# Reshaping a minibinder against a Solanaceae S-protein homolog

Our target was an S-protein homolog from the Solanaceae.

Target sequence: MTKNFFILLIIFLYITNGKVDSRIEVHVVDALPNNDIPLSLHCASKDDDLGYHYPKVGDDFHFHFYPKLFGHTLFFCHFWWGKKDAAFDVYTYELSPNCSWDDRSISYCYWKVQEDGFYMGPSLNEVKKMHDWN

Starting minibinder: NHPFSPAERELLIVIARILIEMLEEEMEERKRRREEAGEEASEEEKEEDEMLLMMYYYFEFELRRLQ

A model of the two together, with the target as the first chain:
Amino acid sequence: MTKNFFILLIIFLYITNGKVDSRIEVHVVDALPNNDIPLSLHCASKDDDLGYHYPKVGDDFHFHFYPKLFGHTLFFCHFWWGKKDAAFDVYTYELSPNCSWDDRSISYCYWKVQEDGFYMGPSLNEVKKMHDWN
Amino acid sequence: NHPFSPAERELLIVIARILIEMLEEEMEERKRRREEAGEEASEEEKEEDEMLLMMYYYFEFELRRLQ
Repeated sequence: MTKNFFILLIIFLYITNGKVDSRIEVHVVDALPNNDIPLSLHCASKDDDLGYHYPKVGDDFHFHFYPKLFGHTLFFCHFWWGKKDAAFDVYTYELSPNCSWDDRSISYCYWKVQEDGFYMGPSLNEVKKMHDWN
Repeated sequence: NHPFSPAERELLIVIARILIEMLEEEMEERKRRREEAGEEASEEEKEEDEMLLMMYYYFEFELRRLQ
């Protein structure tokens, strides 16, 4: 890293004055066709185990966290639906372009769990398919 | 209402874009250097690359917030 990088970094941090109120909310929405076969999910990061959840169609399991300049933020989830399962990262910094912002410094990342797979986007109405069931 | 004046916001946007570009260049140069040498990244180099990537997305995140 060059000297100019650190100078600009310091200026950025000085102007922001530690006002890092940016927060990320990850929403996992059950969009399955019905509740005849239950959905189970388990999500975790290195530091936080978010536990097991059993949403019903229309339910919105969600959590939030704050970005760190020198920290790694990765959340993964494992999903079970009858004989099907899937496991993948639901948040990494690489995935963040798929999320939205509002003017209040909250980034929303939506996942829809559907019969044919898993969709991600900035809102429930603006998603693209990311994964299949195994 | 935003926490920054319009002038502060514009300056932060410019700085974030420059920082992002410098991070992209550093990551590409490290990849290119290893490819030319026929080397794979060591564990220490993998950790350093991950840190660069995390900083990259941090400023991408801040840039989206500022716009």

Nothing here was measured: every structure and every effect on binding was predicted by computation.

## 1. Ile15→Leu/Met54→Asn

Ile15→Leu/Met54→Asn, placed in the starting design, shifted predicted binding favorably. In the binder's first helix, Leu15 kept the isoleucine's partners, target Leu8, Ile11 and Phe12, while nearby Leu19 newly reached that phenylalanine. In the second helix, Met54 had rested against target Gly71, His72 and Tyr93, whereas Asn54 hydrogen-bonded to the Gly71 backbone. A short amide plausibly suited that loop, though either swap could have helped. This mutant became our reference, the design to beat.

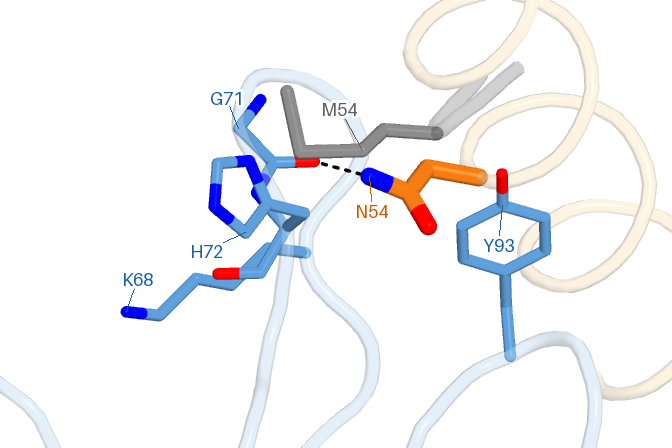
Met54→Asn with target Lys68, Gly71, His72 and Tyr93, the old side chain in gray, the new in orange and the target's residues in blue. Dashes in these pictures mark polar contacts in a single prediction; the text counts only contacts that most of the models share.

## 2. Leu12→Met/Tyr57→Ile

With Leu12→Met/Tyr57→Ile in this binder, predicted binding went down. Met12 met the same target residues as the leucine: Phe12, Ile15 and Thr16. But Tyr57 had spanned target Tyr93, Ser96 and Trp101, and isoleucine reached only Tyr93. Binder Glu8 also lost target Ile15. Giving up the broad ring may have been the cost, and neither swap was kept.

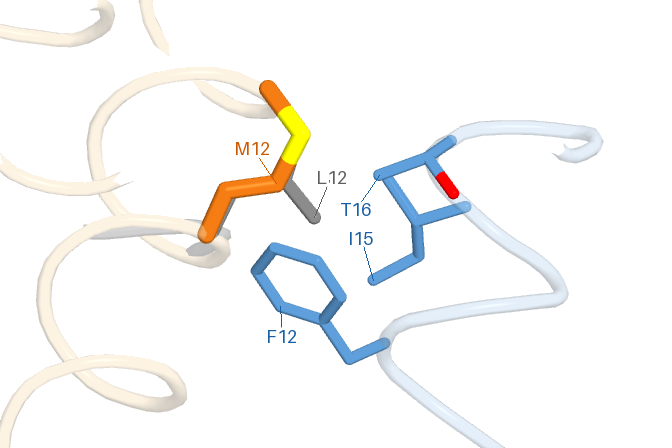
Leu12→Met beside target Phe12, Ile15 and Thr16.

## 3. Phe4→His/Glu60→Arg

The modelled interaction benefited from Phe4→His/Glu60→Arg. In the binder's opening loop, Phe4 had touched target Thr16 and Lys19; His4 lay against target Ile15 instead. Glu60 had leaned on target Trp101, while Arg60 found no lasting partner. Elsewhere, binder Asn1 gained a hydrogen bond to target Asp21 and binder Tyr58 reached target Val20, although binder Glu62 lost its bond to target Ser22. These trades offered no clear explanation. Both swaps entered the reference.

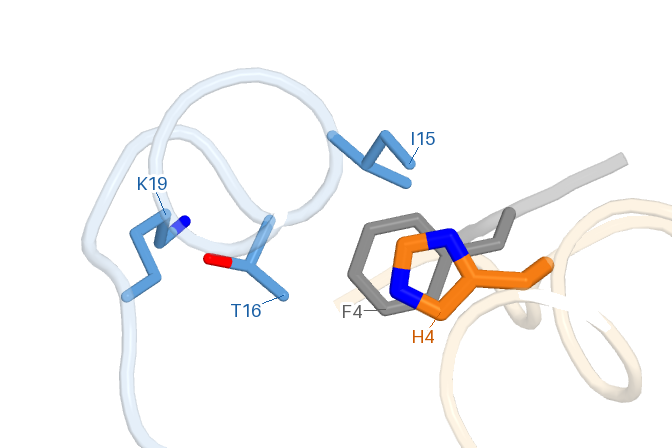
Phe4→His near target Ile15, Thr16 and Lys19.

## 4. Ile18→Tyr/Arg65→Ala

So, Ile18→Tyr/Arg65→Ala versus the reference: the mutant was predicted to bind tighter. Tyr18 stayed on target Leu8, which binder Met22 now touched in place of target Asn4. Ala65 sat against target Asp21 and Ser22, giving up the arginine's salt bridge to Asp21. That aspartate also lost binder Asn1 and lay close to the like charge of binder Glu62. Perhaps better coverage of the target's helix outweighed these polar costs, but the contacts left that unsettled. Both swaps were carried forward.

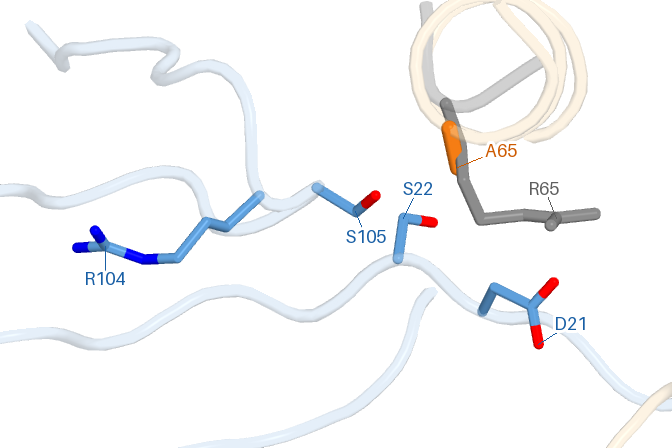
Arg65→Ala with target Asp21, Ser22, Arg104 and Ser105.

## 5. Tyr57→Phe/Glu62→Asp

Tyr57→Phe/Glu62→Asp gave what was predicted to be a far poorer binder than the reference. No reliable complex emerged, so we had only the old contacts to go on. Tyr57 had rested on target Tyr93, and Glu62 had touched target Val20 and hydrogen-bonded to the Asp21 backbone. The shorter acid may have fallen short of that bond, though the missing hydroxyl could also have mattered.

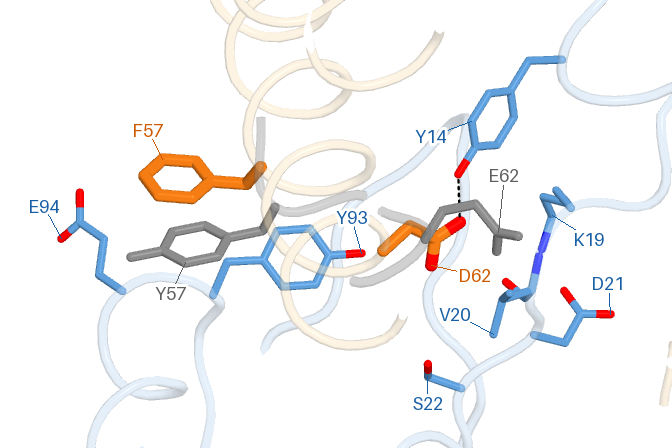
Tyr57→Phe/Glu62→Asp with target Val20, Asp21, Ser22, Tyr93 and Glu94.

## 6. His4→Asn/Phe59→Glu

His4→Asn/Phe59→Glu, placed in the reference, shifted predicted binding sharply for the worse, and the binder could not be positioned with confidence. His4 had touched target Ile15, while Phe59 had nestled among target Leu9, Phe12 and Leu69. Burying a carboxylate among such greasy groups is expensive, which made Glu59 the likelier culprit.

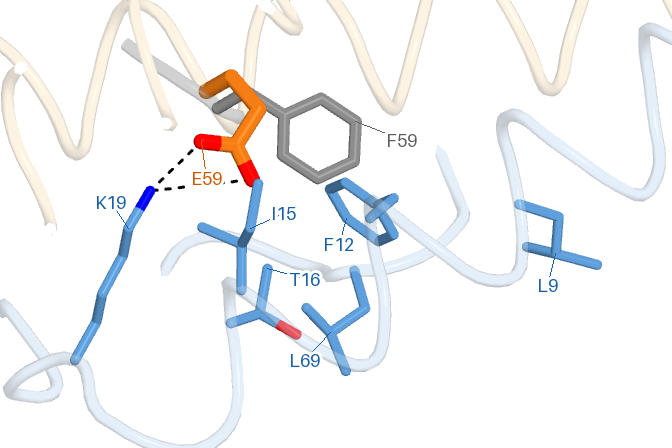
Phe59→Glu among target Leu9, Phe12 and Leu69.

## 7. His2→Trp/Tyr58→Asn

When His2→Trp/Tyr58→Asn was made, expected binding fell steeply, leaving no trustworthy arrangement to inspect. His2 had had no regular partner, but Tyr58 had stretched across target Val20, Pro67, Lys68 and Leu69. A small amide probably could not bridge those loops as the ring had.

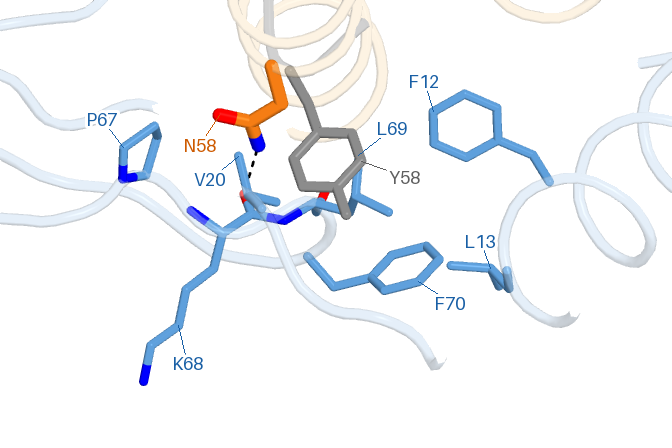
Tyr58→Asn facing target Val20, Pro67, Lys68 and Leu69.

## 8. Leu23→Phe/Phe61→His

The computed interaction suffered badly with Leu23→Phe/Phe61→His. Phe23 still met target Met1 and Phe5, but binder Leu19 lost target Leu9 and Phe12, and binder Met22 lost target Leu8. The larger residue may have wedged the helices apart. Meanwhile, the more polar His61 kept target Ile24, Pro67 and Trp101 but let go of Tyr93, so either end of the interface could have contributed.

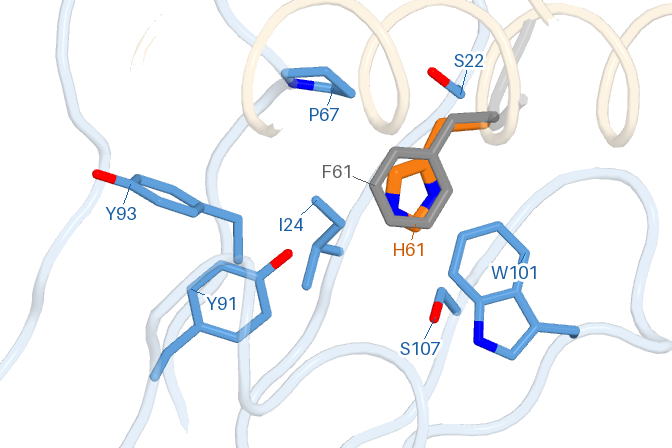
Phe61→His with target Ile24, Pro67, Tyr93 and Trp101.

## 9. Leu19→Gly/Glu62→Lys

Now, Leu19→Gly/Glu62→Lys against the reference: predicted binding was much weaker, with no dependable model of the pair. Leu19 had sat among target Phe5, Leu8, Leu9 and Phe12; glycine would leave a hole there and tends to loosen a helix. Lysine at 62 might have suited the charge of target Asp21, but any such benefit was invisible here.

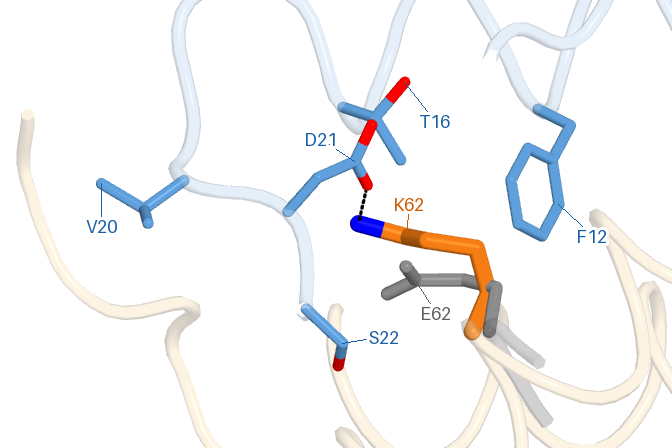
Glu62→Lys near target Val20, Asp21 and Ser22.

## 10. Leu19→Asn/Phe59→Trp

Leu19→Asn/Phe59→Trp in the binder: by prediction, far poorer than the reference. Where this mutant would sit remained uncertain. Leu19 and Phe59 had shared target Leu9 and Phe12, so one hydrophobic patch was presumably receiving both a polar amide and a bulkier ring. Either could have spoiled the fit.

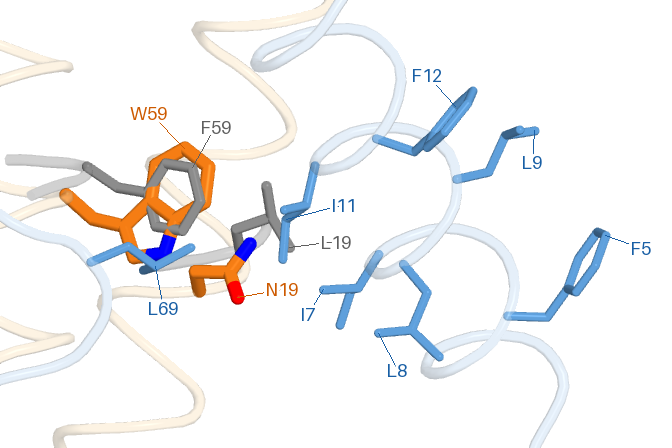
Leu19→Asn/Phe59→Trp with target Phe5, Leu8, Leu9, Phe12 and Leu69.

## 11. Leu23→Phe/Tyr57→Leu

Putting Leu23→Phe/Tyr57→Leu into the reference shifted modelled binding very unfavorably. Leu57 kept target Tyr93 and even added Trp101, and Phe23 retained target Met1 and Phe5. The losses came along the first helix, where binder Leu19, Met22 and Glu26 parted from target Phe12, Leu8 and Met1, respectively. That again suggested crowding at position 23.

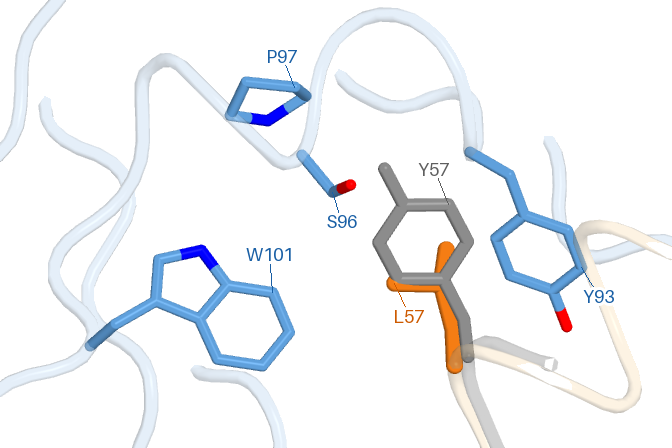
Tyr57→Leu beside target Tyr93, Ser96, Pro97 and Trp101.

## 12. His2→Ser/Phe61→Asn

With His2→Ser/Phe61→Asn, computed binding went down. Position 2 had no settled contact before or after. Asn61 held on to target Pro67 but lost Ile24, Tyr93 and Trp101, suggesting that this pocket favored a large nonpolar ring. Binder Glu8 reached target Ile15 and binder Asn54 hydrogen-bonded to target Tyr93, apparently without making up the difference.

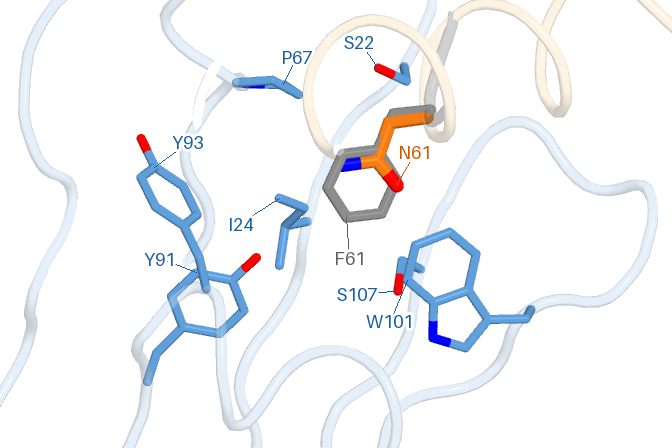
Phe61→Asn amid target Ile24, Pro67, Tyr93 and Trp101.

## 13. Leu23→Phe/Phe61→Tyr

The predicted interaction suffered heavily from Leu23→Phe/Phe61→Tyr. Locally, Tyr61 looked attractive: it kept the phenylalanine's partners, added target Ser22 and Ser107, and hydrogen-bonded to target Tyr91. But Phe23 lost target Met1, binder Leu19 again lost target Phe12, and binder Met55 traded target Phe5 for Phe70. Binder Arg9 also approached the like charge of target Arg104. A fuller pocket seemingly could not offset a disturbed grip on the target's helix.

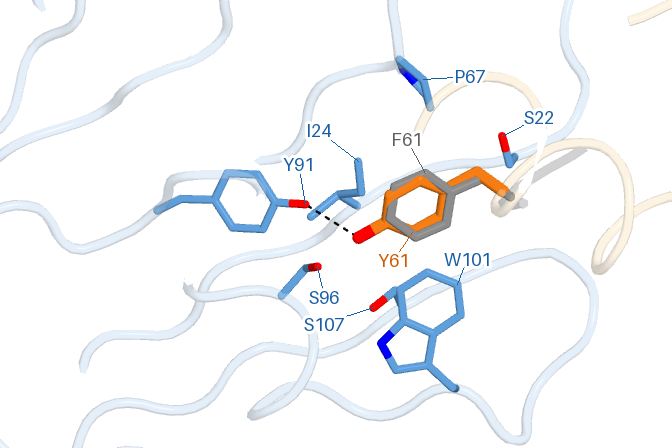
Phe61→Tyr with target Ser22, Ile24, Pro67, Tyr91, Trp101 and Ser107.

## 14. Leu53→His/Glu62→Gly

So, Leu53→His/Glu62→Gly versus the reference: the mutant was expected to bind more weakly. His53 only grazed target Glu94, where the leucine had rested. Gly62 scarcely reached target Val20 and lacked the bond to the Asp21 backbone, although binder Tyr58 gained one to the backbone of target Gly18. Relieving the charge repulsion may not have repaid the lost contacts.

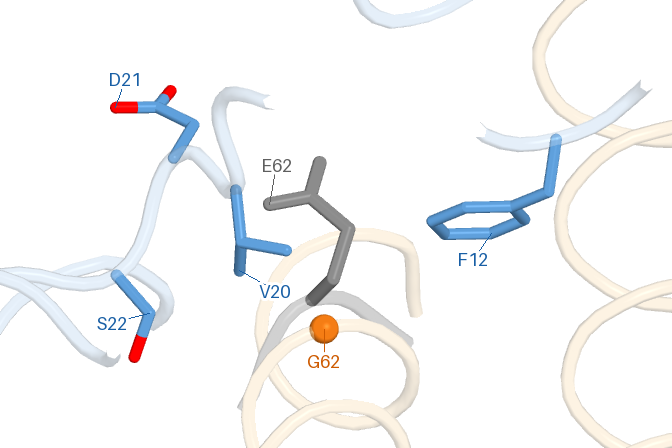
Glu62→Gly near target Phe12, Val20, Asp21 and Ser22.

## 15. Leu23→Phe/Phe59→Trp

Leu23→Phe/Phe59→Trp was predicted to make a much poorer binder, and it yielded no convincing bound structure. Leu23 had fitted against target Met1 and Phe5, and Phe59 against target Leu9, Phe12 and Leu69. Both replacements were still hydrophobic, so excess size was the more plausible problem.

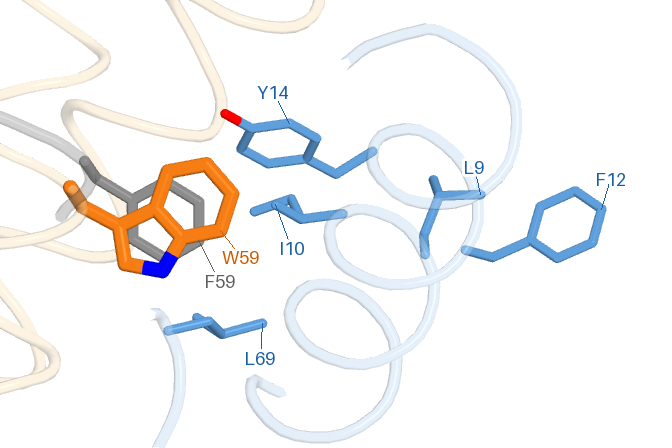
Phe59→Trp beside target Leu9, Phe12 and Leu69.

## 16. Asn54→Asp/Glu62→Gln

Asn54→Asp/Glu62→Gln, introduced into the reference, shifted predicted binding unfavorably. Asn54 had hydrogen-bonded to the backbone of target Lys68, Leu69 and Gly71; Asp54 bonded to that of Gly71 and His72. Aspartate cannot donate hydrogen bonds as the amide does, which may explain the move. Gln62 kept target Val20, added Phe12, and switched its backbone bond from target Asp21 to Lys19. Binder Met51 gained target Phe70, while binder Phe61 lost target Tyr93. Neither swap could be blamed alone.

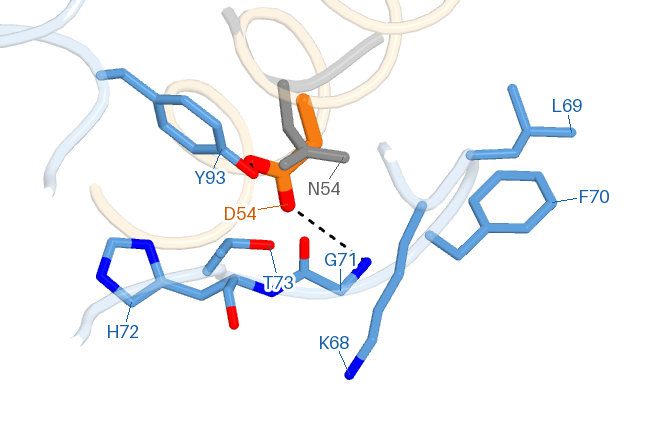
Asn54→Asp with target Lys68, Leu69, Gly71, His72 and Tyr93.

## 17. Leu19→Trp/Phe59→Val

Once Leu19→Trp/Phe59→Val was made, modelled binding dropped a long way, and the binder's placement was unresolved. Both original residues had pressed against target Leu9 and Phe12. Enlarging one while shrinking the other probably produced a clash beside a cavity, and valine is also a poor helix former.

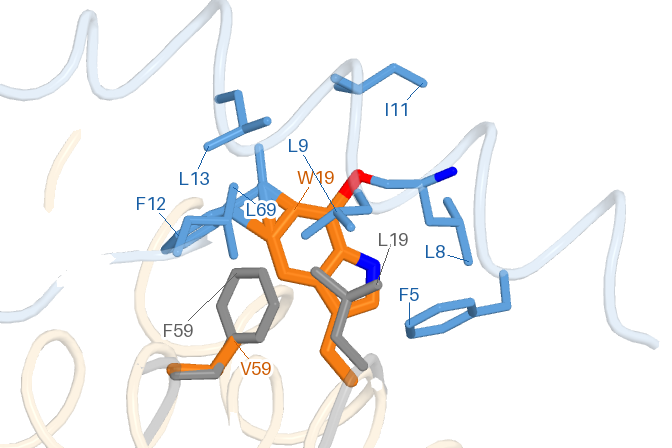
Leu19→Trp/Phe59→Val among target Phe5, Leu8, Leu9, Phe12 and Leu69.

## 18. Tyr58→Leu/Arg64→Leu

The computed interaction suffered greatly with Tyr58→Leu/Arg64→Leu, and no credible docking remained. Leucine may have been too small to replace Tyr58 between target Val20 and the loop from Pro67 to Leu69. Arg64 had lain along target Trp101 and hydrogen-bonded to its backbone, a bond that a leucine side chain could not supply.

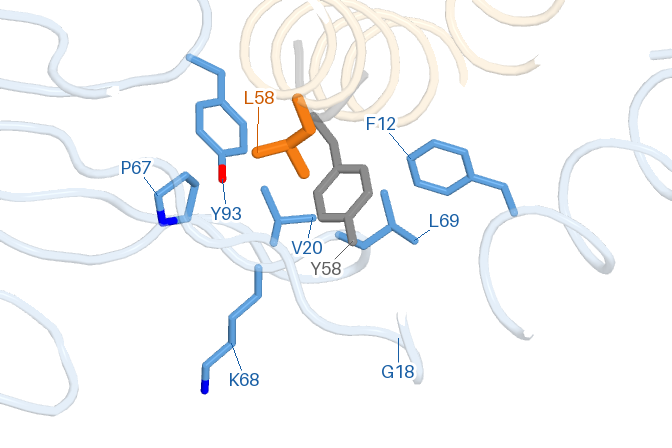
Tyr58→Leu facing target Val20, Pro67, Lys68 and Leu69.

## 19. Leu15→Phe/Tyr18→Val

Leu15→Phe/Tyr18→Val, set against the reference, was predicted to bind less tightly. Phe15 kept target Leu8 and Ile11 but lost Phe12. Val18 still touched target Leu8, while binder Met22 slipped from that leucine back to target Asn4. Both changes pointed to looser coverage of the target's helix.

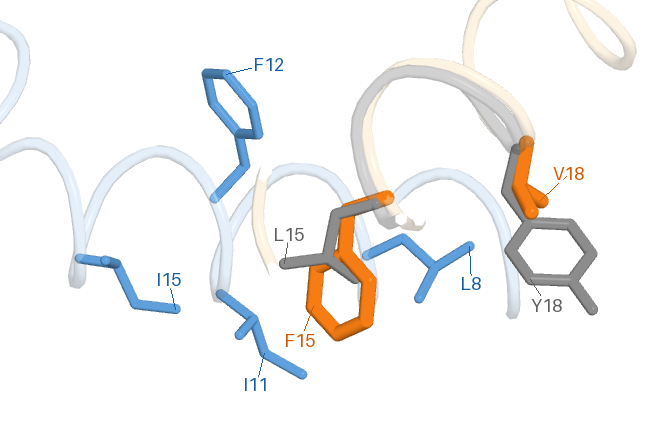
Leu15→Phe/Tyr18→Val along target Leu8, Ile11, Phe12 and Ile15.

## The best design and what the predictions favored

The best design was mutant 4, carrying Phe4→His/Ile15→Leu/Ile18→Tyr/Met54→Asn/Glu60→Arg/Arg65→Ala; no later swap was kept. It was predicted to bind far better than the starting design, with a confidently modelled interface.

Final sequence: NHPHSPAERELLIVLARYLIEMLEEEMEERKRRREEAGEEASEEEKEEDEMLLNMYYYFRFELRALQ

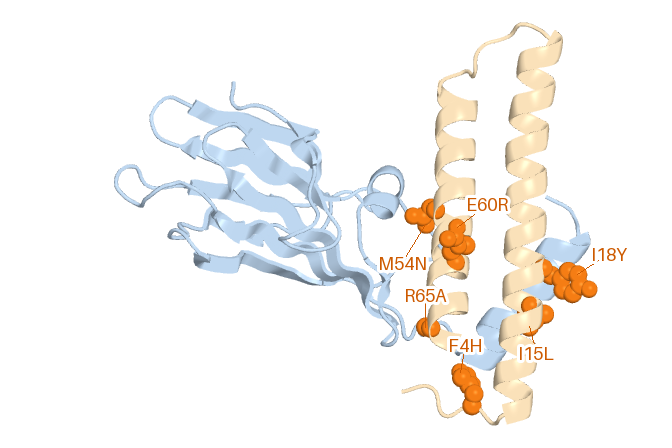
The whole final complex, with the target in pale blue, the binder in pale orange and the side chains that differ from the start as orange spheres.

So what did this target want? Because the swaps came in pairs, each preference is an inference. Above all, the predictions favored closely sized hydrophobic side chains against the target's helix at Phe5, Leu8, Leu9 and Phe12. The binder supplied leucines at 15, 19 and 23 and phenylalanine at 59, supported by Leu12, Tyr18, Met22 and Met55.

Along the binder's second helix, they favored aromatic rings: Tyr57 on target Tyr93, Tyr58 across target Val20 and Pro67 to Leu69, and Phe61 among target Ile24, Pro67, Tyr93 and Trp101. The favored polar contacts went to the target's backbone, from an amide at binder position 54, glutamate at 62 and arginine at 64. The salt bridge from binder position 65 appeared dispensable.

As for what to avoid, the predictions argued against added bulk at binder positions 15 and 23, changes of size or polarity at 19 and 59, loss of the rings at 57, 58 and 61, and a shortened side chain at 62. Even with extra contacts elsewhere, mutants that lost some of their hold on target Phe12 were predicted to bind more weakly.